# Side-chain substitutions in a minibinder against a tape measure chaperone

A binder for this site on the tape measure chaperone must accommodate a largely helical surface where methionines and phenylalanines lie among acidic and basic side chains. Covering nonpolar groups is favorable, but taking water away from a charge is costly unless a partner replaces it.

The target sequence is: MINLKDITLETRTIEVTYPGMPHVKLKLNYMSRAASKRVMSMGNRDEWVNGTMMKVRDEDKFLEAFVDAAISGWTGLTIADVEKLMLIETEADPATEVPFSRDNAIMLMQNSAAFDSWINETVFQLDNFRSPKS

The starting design, a helical minibinder of 68 residues, is: MKLNAKELEKIQAKAIKKFAKSKDHYVRFFVRLMKSQLAEGLNTESDVDYAQWVLDAFVETFGEEVLN

In silico complex, binder last:
Amino acid sequence: MINLKDITLETRTIEVTYPGMPHVKLKLNYMSRAASKRVMSMGNRDEWVNGTMMKVRDEDKFLEAFVDAAISGWTGLTIADVEKLMLIETEADPATEVPFSRDNAIMLMQNSAAFDSWINETVFQLDNFRSPKS
Amino acid sequence: MKLNAKELEKIQAKAIKKFAKSKDHYVRFFVRLMKSQLAEGLNTESDVDYAQWVLDAFVETFGEEVLN
């Protein structure tokens, strides 16, 4: 007898190429129901407002939780690539690699509508994370 | 408040349209979730329960006026 709990995956990681940047590869995770609940929960904090405990939206915690859930890494991203995604000013060589970090991913999410949209569209589509059939 | 699949889908469609241009990352996250749910359909009790949970979380975060 097959028990679905024994063969069920909460999530899966894929490596995908960023559109239009053939050397930029990202490791993305499926935004499962469990992960989505965690992201929604982490995006609030309790604050006292006029003597009442209220939930107040915390965008910084939301973005941290989203990035932690959705993006595991990238390789090949350069200053030249980032210039295509957002406004930057730097003396760095355009070929200089921008390493993956939570903070760098948050900056891209905040400052590039294209990056933000592509990440969201990719990680919510379960078909992107299915194994190809041979 | 428990809604059925048709009521939930109607509210999701309205919210998606109302907030289509939002730049708030939290709002966009909820809109993307609702879009995904509408695209797949609310076909099981589990789908309906999850859609209800997402709606409740959206209202809790932004207030009931987001449903208008």

All structures and outcomes here are computed predictions, and none has been tested experimentally. Each mutant is made from the running best, initially the starting design, and compared with it. Substituted residues always belong to the binder.

## Arginine in place of Phe29

Arginine in place of Phe29, in helix 2, gives a predicted loss. An aromatic ring becomes a flexible, charged side chain, but neither design is placed reliably on the target, so contacts cannot explain the result.

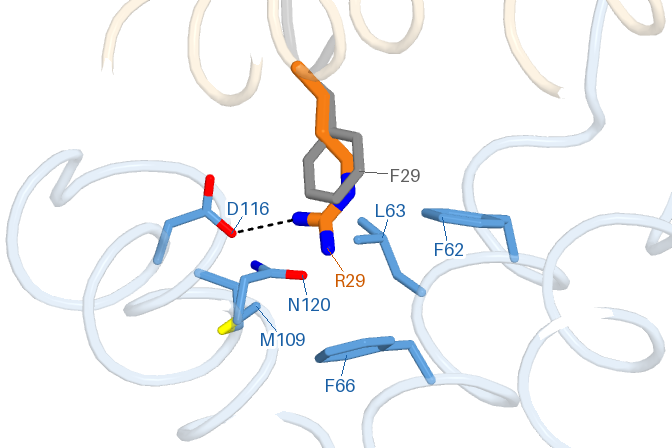
Arginine (orange) in place of Phe29 (gray), with the old binder laid onto the new pose, near target residues (blue) including Phe62, Phe66 and Asp116. In every panel, a dashed line is a polar contact in that particular model; the text goes by what most predictions agree on, which may be fewer bonds.

## Tyrosine in place of Phe29

With tyrosine in place of Phe29, the mutant is expected to be a weaker binder. Only a hydroxyl is added, but with both poses uncertain its cost cannot be traced.

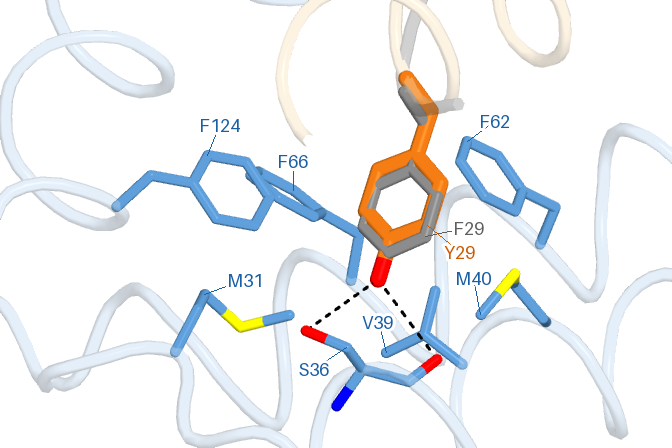
Tyrosine in place of Phe29, with target Met40, Phe62, Phe66 and Phe124.

## Alanine in place of Glu60

Alanine in place of Glu60, in helix 3, leaves predicted binding about the same. A negative charge is removed, and the alanine finds no consistent partner on the target. The starting design remains the running best.

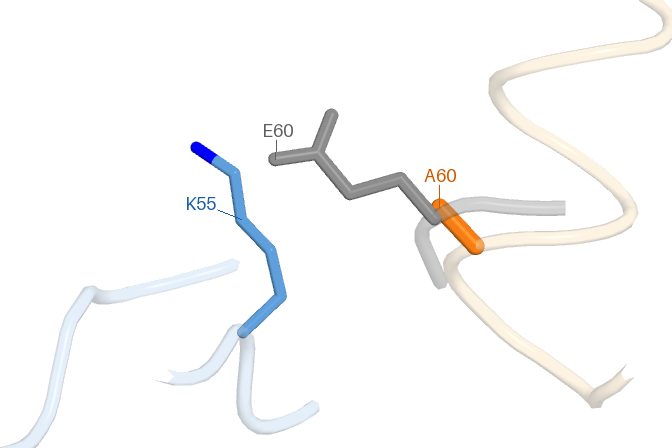
Alanine in place of Glu60, with target Lys55.

## Asparagine in place of His25

Asparagine in place of His25, in helix 2, brings a predicted gain. The previously uncertain binder now adopts a defined pose, in which Asn25 hydrogen bonds to target Glu59 and rests against target Phe62. A compact amide may suit this boundary between polar and nonpolar surface better than an imidazole ring. The mutant becomes the running best.

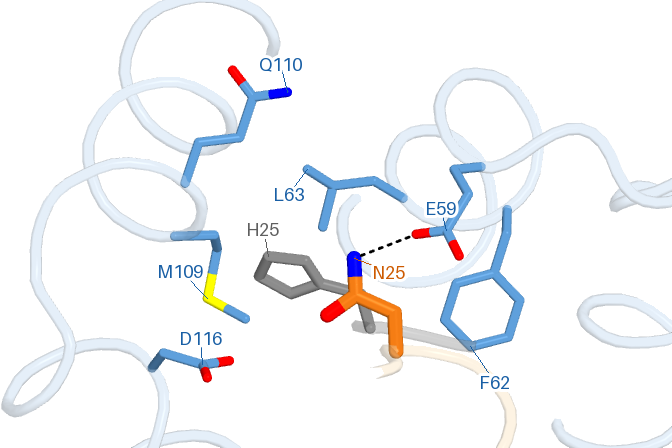
Asparagine in place of His25, with target Glu59, Phe62 and Asp116.

## Lysine in place of Leu33

Lysine in place of Leu33, in helix 2, causes a large predicted loss. Leucine lies against target Ser36 and Phe124, whereas the lysine mutant has no dependable placement. The likely cost is a charge introduced where a hydrocarbon covers an aromatic ring. Leu33 is retained.

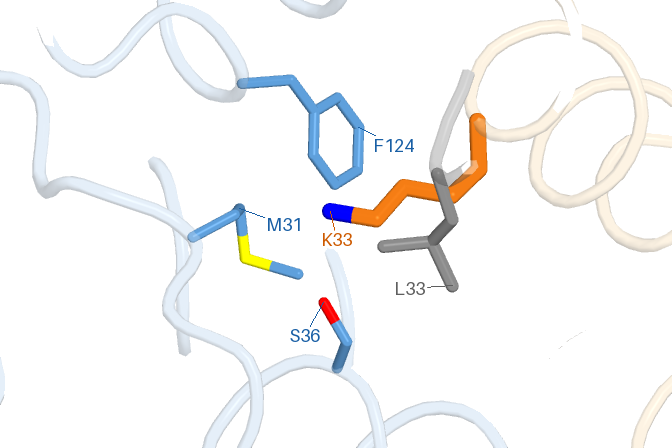
Lysine in place of Leu33, with target Met31, Ser36 and Phe124.

## Aspartate, glutamine and tyrosine in place of Asn25, Tyr26 and Leu33

A mutant with aspartate in place of Asn25, glutamine in place of Tyr26 and tyrosine in place of Leu33 is expected to be a much weaker binder. In the running best, Tyr26 hydrogen bonds to the target backbone at Gly43 and Asp58 and touches target Arg57, Glu59 and Phe62. With these helix 2 substitutions, the pose becomes uncertain. Asp25 might repel target Glu59, the partner of Asn25, but no single change can be blamed, and none is kept.

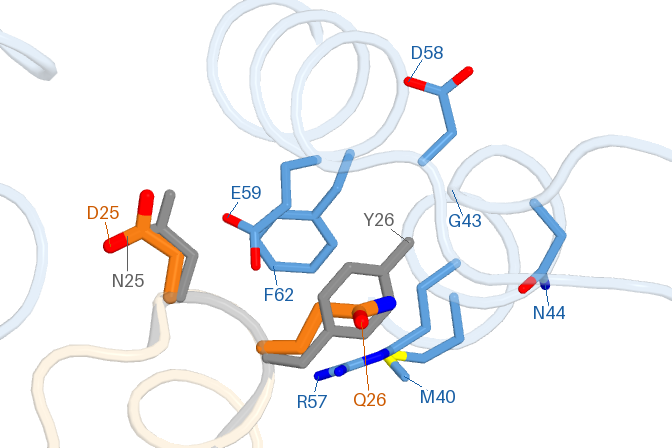
Glutamine in place of Tyr26 and aspartate in place of Asn25, laid onto the earlier pose, with target Gly43, Arg57, Glu59 and Phe62.

## Methionine in place of Phe29

Methionine in place of Phe29 produces a large predicted loss. The ring occupies a mostly nonpolar pocket lined by target Met31, Ser36, Val39, Met40, Phe62, Phe66 and Phe124, while the mutant settles into no clear orientation. In this design, at least, a flexible thioether seems insufficient to hold the pose, and Phe29 stays.

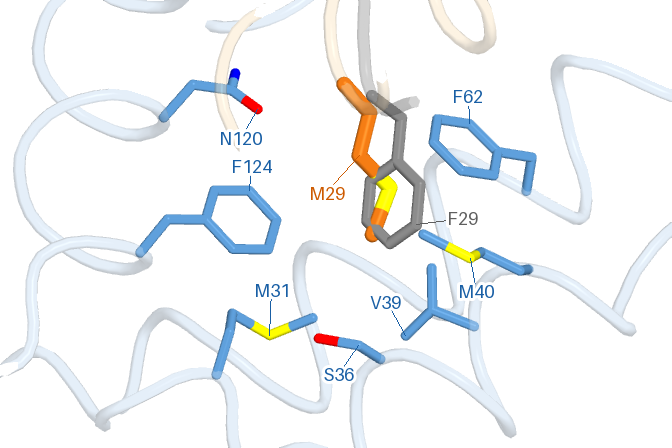
Methionine in place of Phe29, with target Val39, Met40, Phe62 and Phe124.

## Tyrosine in place of Trp53

With tyrosine in place of Trp53, in helix 3, the mutant is expected to be a stronger binder. Either ring lies against target Lys37 and Met40, so the smaller one apparently suffices. Elsewhere, binder Asp24 loses its salt bridge to target Arg57, Asn25 its contact with target Phe62, and Tyr26 its hydrogen bond to the backbone of target Asp58. These changes do not explain the improvement. Tyr53 is carried forward.

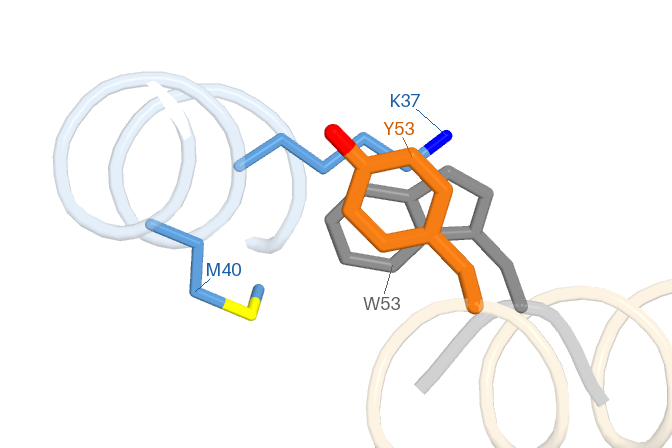
Tyrosine in place of Trp53, with target Lys37 and Met40.

## Aspartate in place of Tyr50

Aspartate in place of Tyr50, in helix 3, leads to a large predicted loss. Tyrosine leans on target Arg33 and Lys37, and without it the binder cannot be positioned with confidence. Although an acid might seem suited to basic neighbors, their long side chains probably favor a broad ring that the short aspartate cannot replace. Tyr50 remains.

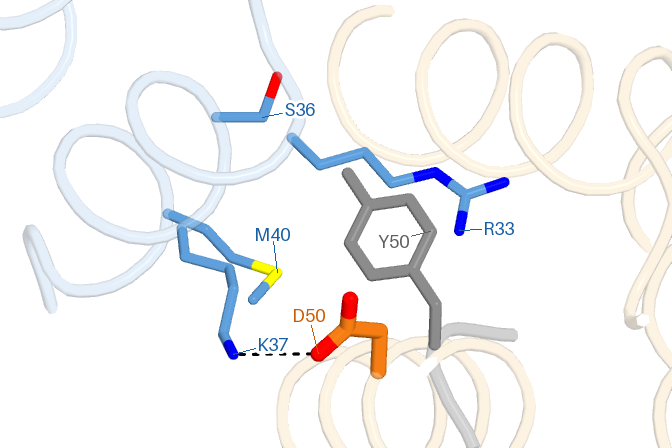
Aspartate in place of Tyr50, with target Arg33 and Lys37.

## Glutamate in place of Lys6, Lys23 and Tyr26

Glutamate in place of each of Lys6, Lys23 and Tyr26 yields a predicted gain. Positions 6, in helix 1, and 23, in a loop, make no persistent target contact before or after. Position 26 gives up its contacts with target Gly43 and Glu59, stays against target Phe62, and forms a salt bridge with target Arg57, which also pairs with binder Asp24 again. This charge pairing is a plausible cause, though the substitutions are not separated and together make the binder considerably more negative. All three enter the running best.

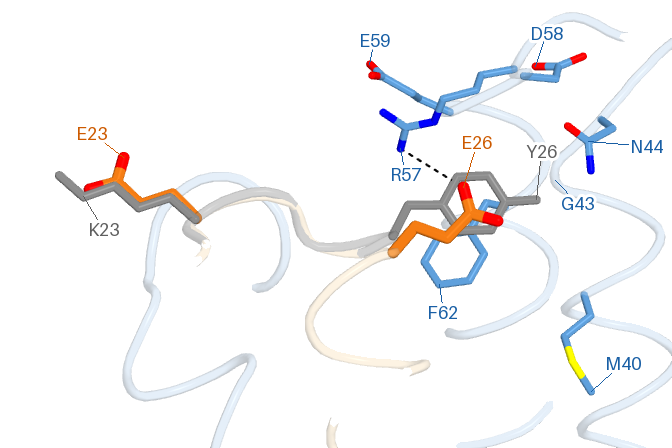
Glutamate in place of Tyr26 and Lys23, with target Gly43, Arg57, Glu59 and Phe62.

## Phenylalanine in place of Glu26

Phenylalanine in place of Glu26 results in a predicted loss. The ring touches target Gly43 and Phe62 but cannot reproduce the salt bridge to target Arg57. This isolated change suggests that the charge is worth more here than added nonpolar surface, and Glu26 is kept.

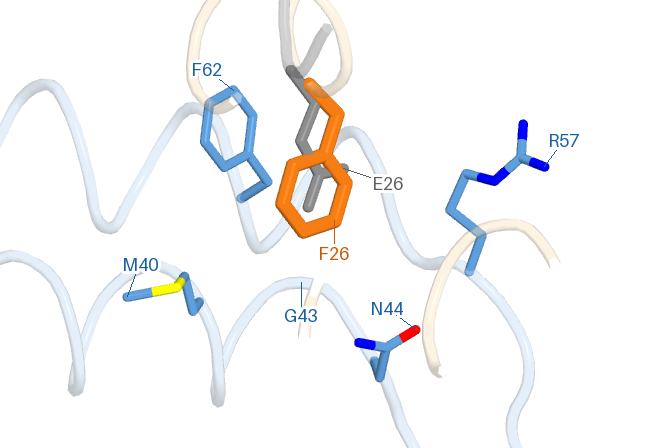
Phenylalanine in place of Glu26, with target Gly43, Arg57 and Phe62.

## Alanine in place of Arg32

The mutant with alanine in place of Arg32, in helix 2, is expected to be a stronger binder. Alanine keeps the contacts with target Asn120 and Phe124 and drops that with target Glu121. The binder's own Ser36 now reaches target Phe124, while its Glu60 loses a salt bridge to target Lys55. A small side chain may let the helix sit closer to the target. Ala32 joins the running best.

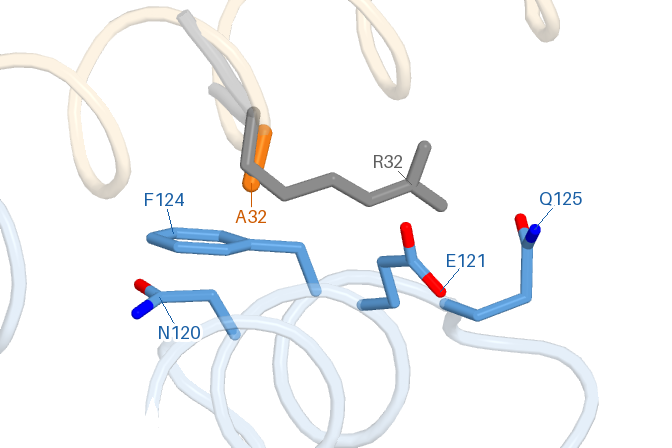
Alanine in place of Arg32, with target Asn120, Glu121 and Phe124.

## Tyrosine in place of Phe30

Tyrosine in place of Phe30, in helix 2, is predicted to be roughly neutral. Both rings meet target Met40, and the added hydroxyl gains no partner on the target. The substitution is tolerated but not adopted.

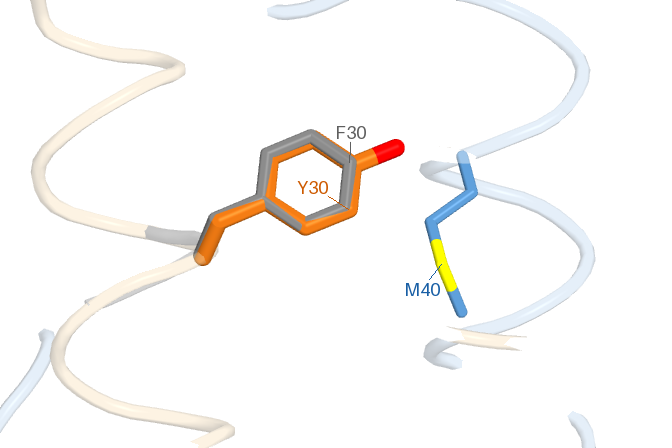
Tyrosine in place of Phe30, with target Met40.

## Glutamine in place of Phe29

For glutamine in place of Phe29, the predicted loss is large. Phenylalanine sits among target Val39, Met40, Phe62, Phe66 and Phe124, whereas the mutant lacks a reliable pose. An amide would probably shed water in this pocket without adequate hydrogen bonds in return. The running best is unchanged.

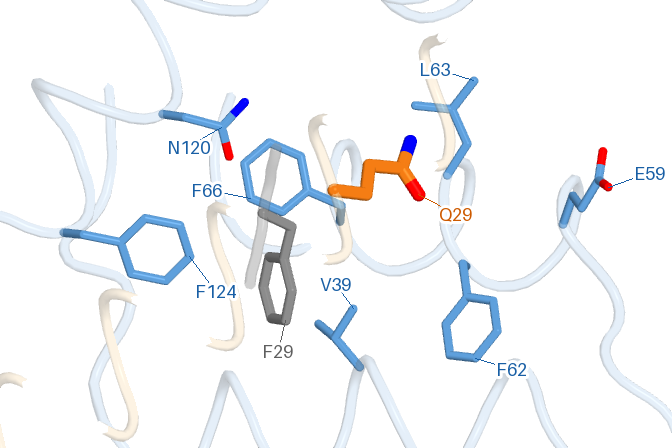
Glutamine in place of Phe29, with target Val39, Phe62, Phe66 and Phe124.

## Isoleucine in place of Phe29

With isoleucine in place of Phe29, the design is expected to be a weaker binder. Isoleucine still reaches target Phe62, Phe66 and Phe124, but no longer target Ser36, Val39 or Met40, suggesting a poorer fit. Binder Arg28 exchanges packing against target Ala113 for hydrogen bonds to that residue's backbone and to target Ser117, and binder Phe30 picks up target Phe62. These additions evidently do not compensate, and the mutant is set aside.

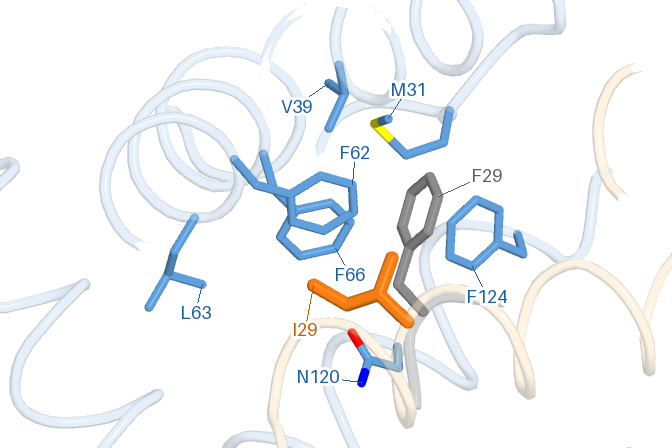
Isoleucine in place of Phe29, with target Val39, Phe62, Phe66 and Phe124.

## Proline, threonine and glutamine in place of Asn25, Glu26 and Leu33

Proline in place of Asn25, threonine in place of Glu26 and glutamine in place of Leu33 together give a large predicted loss. In the running best, Asn25 now touches target Leu63 and hydrogen bonds to target Asp116 and the backbone of target Met109. Proline cannot donate such bonds and only grazes this surface. Thr26 reduces the salt bridge with target Arg57 to a hydrogen bond. Gln33 stays against target Phe124 and, like binder Tyr50, gains a hydrogen bond to target Ser36. The losses at positions 25 and 26 may dominate, but the effects cannot be separated, and nothing is carried forward.

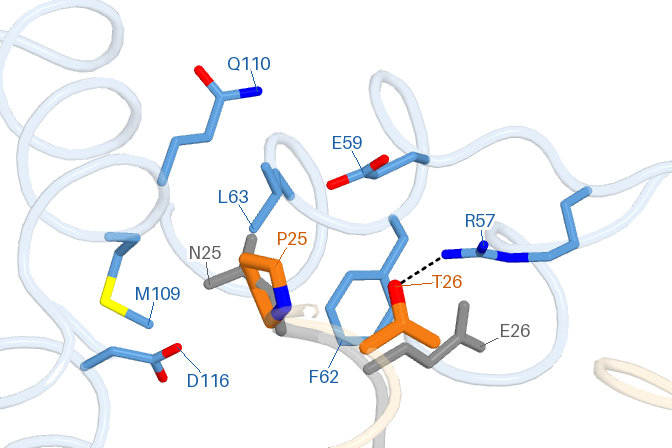
Proline in place of Asn25 and threonine in place of Glu26, with target Arg57, Met109 and Asp116.

## Leucine in place of Ala32

With leucine in place of Ala32, the mutant is expected to be a much weaker binder. Both residues contact target Asn120 and Phe124, and packing even grows elsewhere, as binder Phe29 reaches target Met31 and binder Leu33 reaches target Ser36 and Met40. Binder Asn25, however, loses its hold on target Leu63, Met109 and Asp116. The extra bulk plausibly shifts the helix and dislodges this polar anchor. Ala32 is retained.

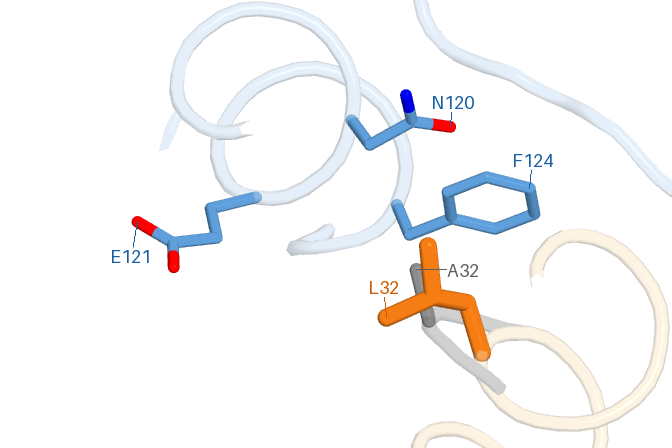
Leucine in place of Ala32, with target Asn120, Glu121 and Phe124.

## Methionine in place of Phe29 in the Ala32 design

Methionine in place of Phe29 this time leaves predicted binding essentially unchanged. It keeps contact with target Phe62, Phe66 and Phe124, though not with target Ser36, Val39 or Met40. Given its large predicted loss earlier, the intervening substitutions may have stabilized the pose enough to tolerate it. Phe29 stays in the running best.

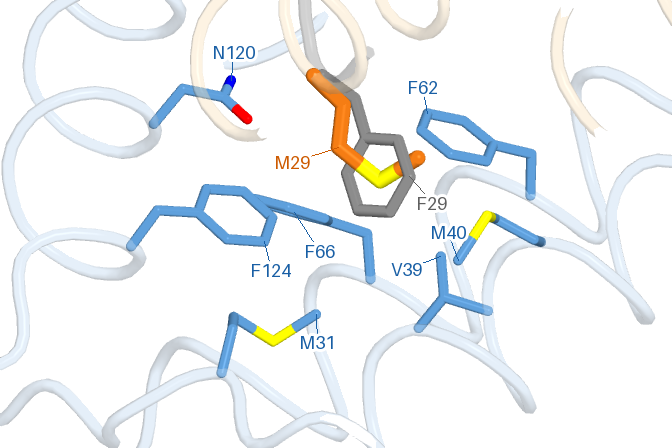
Methionine in place of Phe29, with target Met40, Phe62, Phe66 and Phe124.

## Leucine in place of Phe29

Leucine in place of Phe29 incurs a large predicted loss and is not kept. It retains and loses the same pocket contacts as methionine, while binder Leu33 gains target Met40 and binder Glu60 regains its salt bridge with target Lys55. Contacts alone therefore do not explain the difference. Branched side chains such as leucine and isoleucine may fit less readily than a flat ring or a pliable methionine.

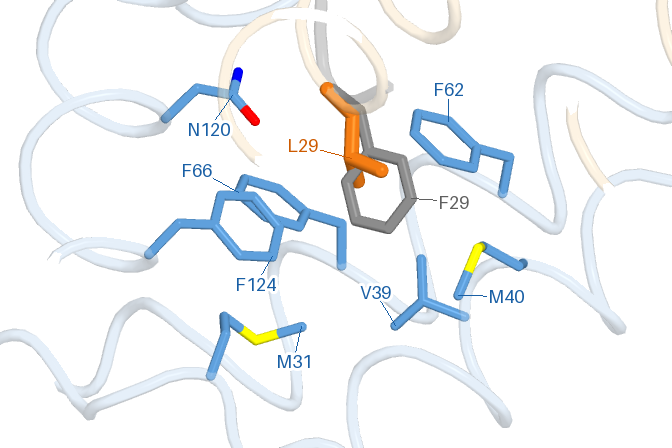
Leucine in place of Phe29, with target Met40, Phe62, Phe66 and Phe124.

## The overall best design and what the target favors

The overall best design carries Glu6, Glu23, Asn25, Glu26, Ala32 and Tyr53. Its interface is modelled with confidence, and it is expected to be a much stronger binder than the starting design.

Its sequence is: MKLNAEELEKIQAKAIKKFAKSEDNEVRFFVALMKSQLAEGLNTESDVDYAQYVLDAFVETFGEEVLN

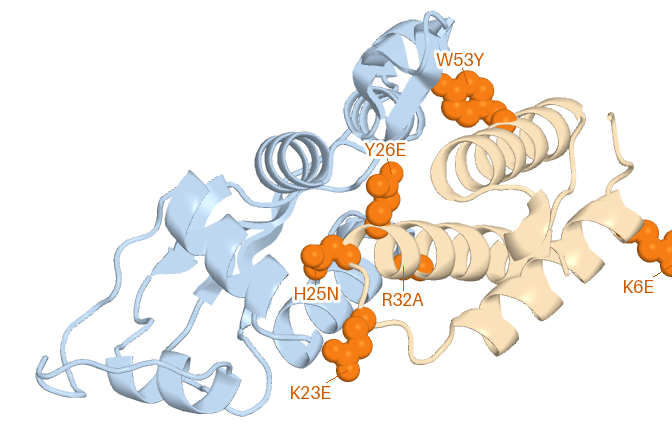
The final complex, with the target pale blue, the binder pale orange and side chains that differ from the start as orange spheres.

The predictions favor a nonpolar center on helix 2. Binder Phe29 fills the pocket around target Val39, Met40, Phe62, Phe66 and Phe124, and among the alternatives tried only methionine matches it, in just one background. Leucine at binder position 33 and a small residue at 32 cover target Phe124, while phenylalanine or tyrosine at 30 serves against target Met40.

Around this center, the predictions favor matched polar groups: asparagine at binder position 25 for target Asp116 and the Met109 backbone, and glutamate at 26 for target Arg57. Binder Asp24, Arg28 and Asp47 form modelled salt bridges with target Arg57, Asp116 and Arg33, respectively, although no mutant tests them. On helix 3, tyrosines at 50 and 53 suit the long side chains of target Arg33, Lys37 and Met40.

The predictions disfavor polar or branched aliphatic residues at binder position 29, bulk at 32, a positive charge at 33, a nonpolar ring instead of the acid at 26, and a short acid instead of the ring at 50.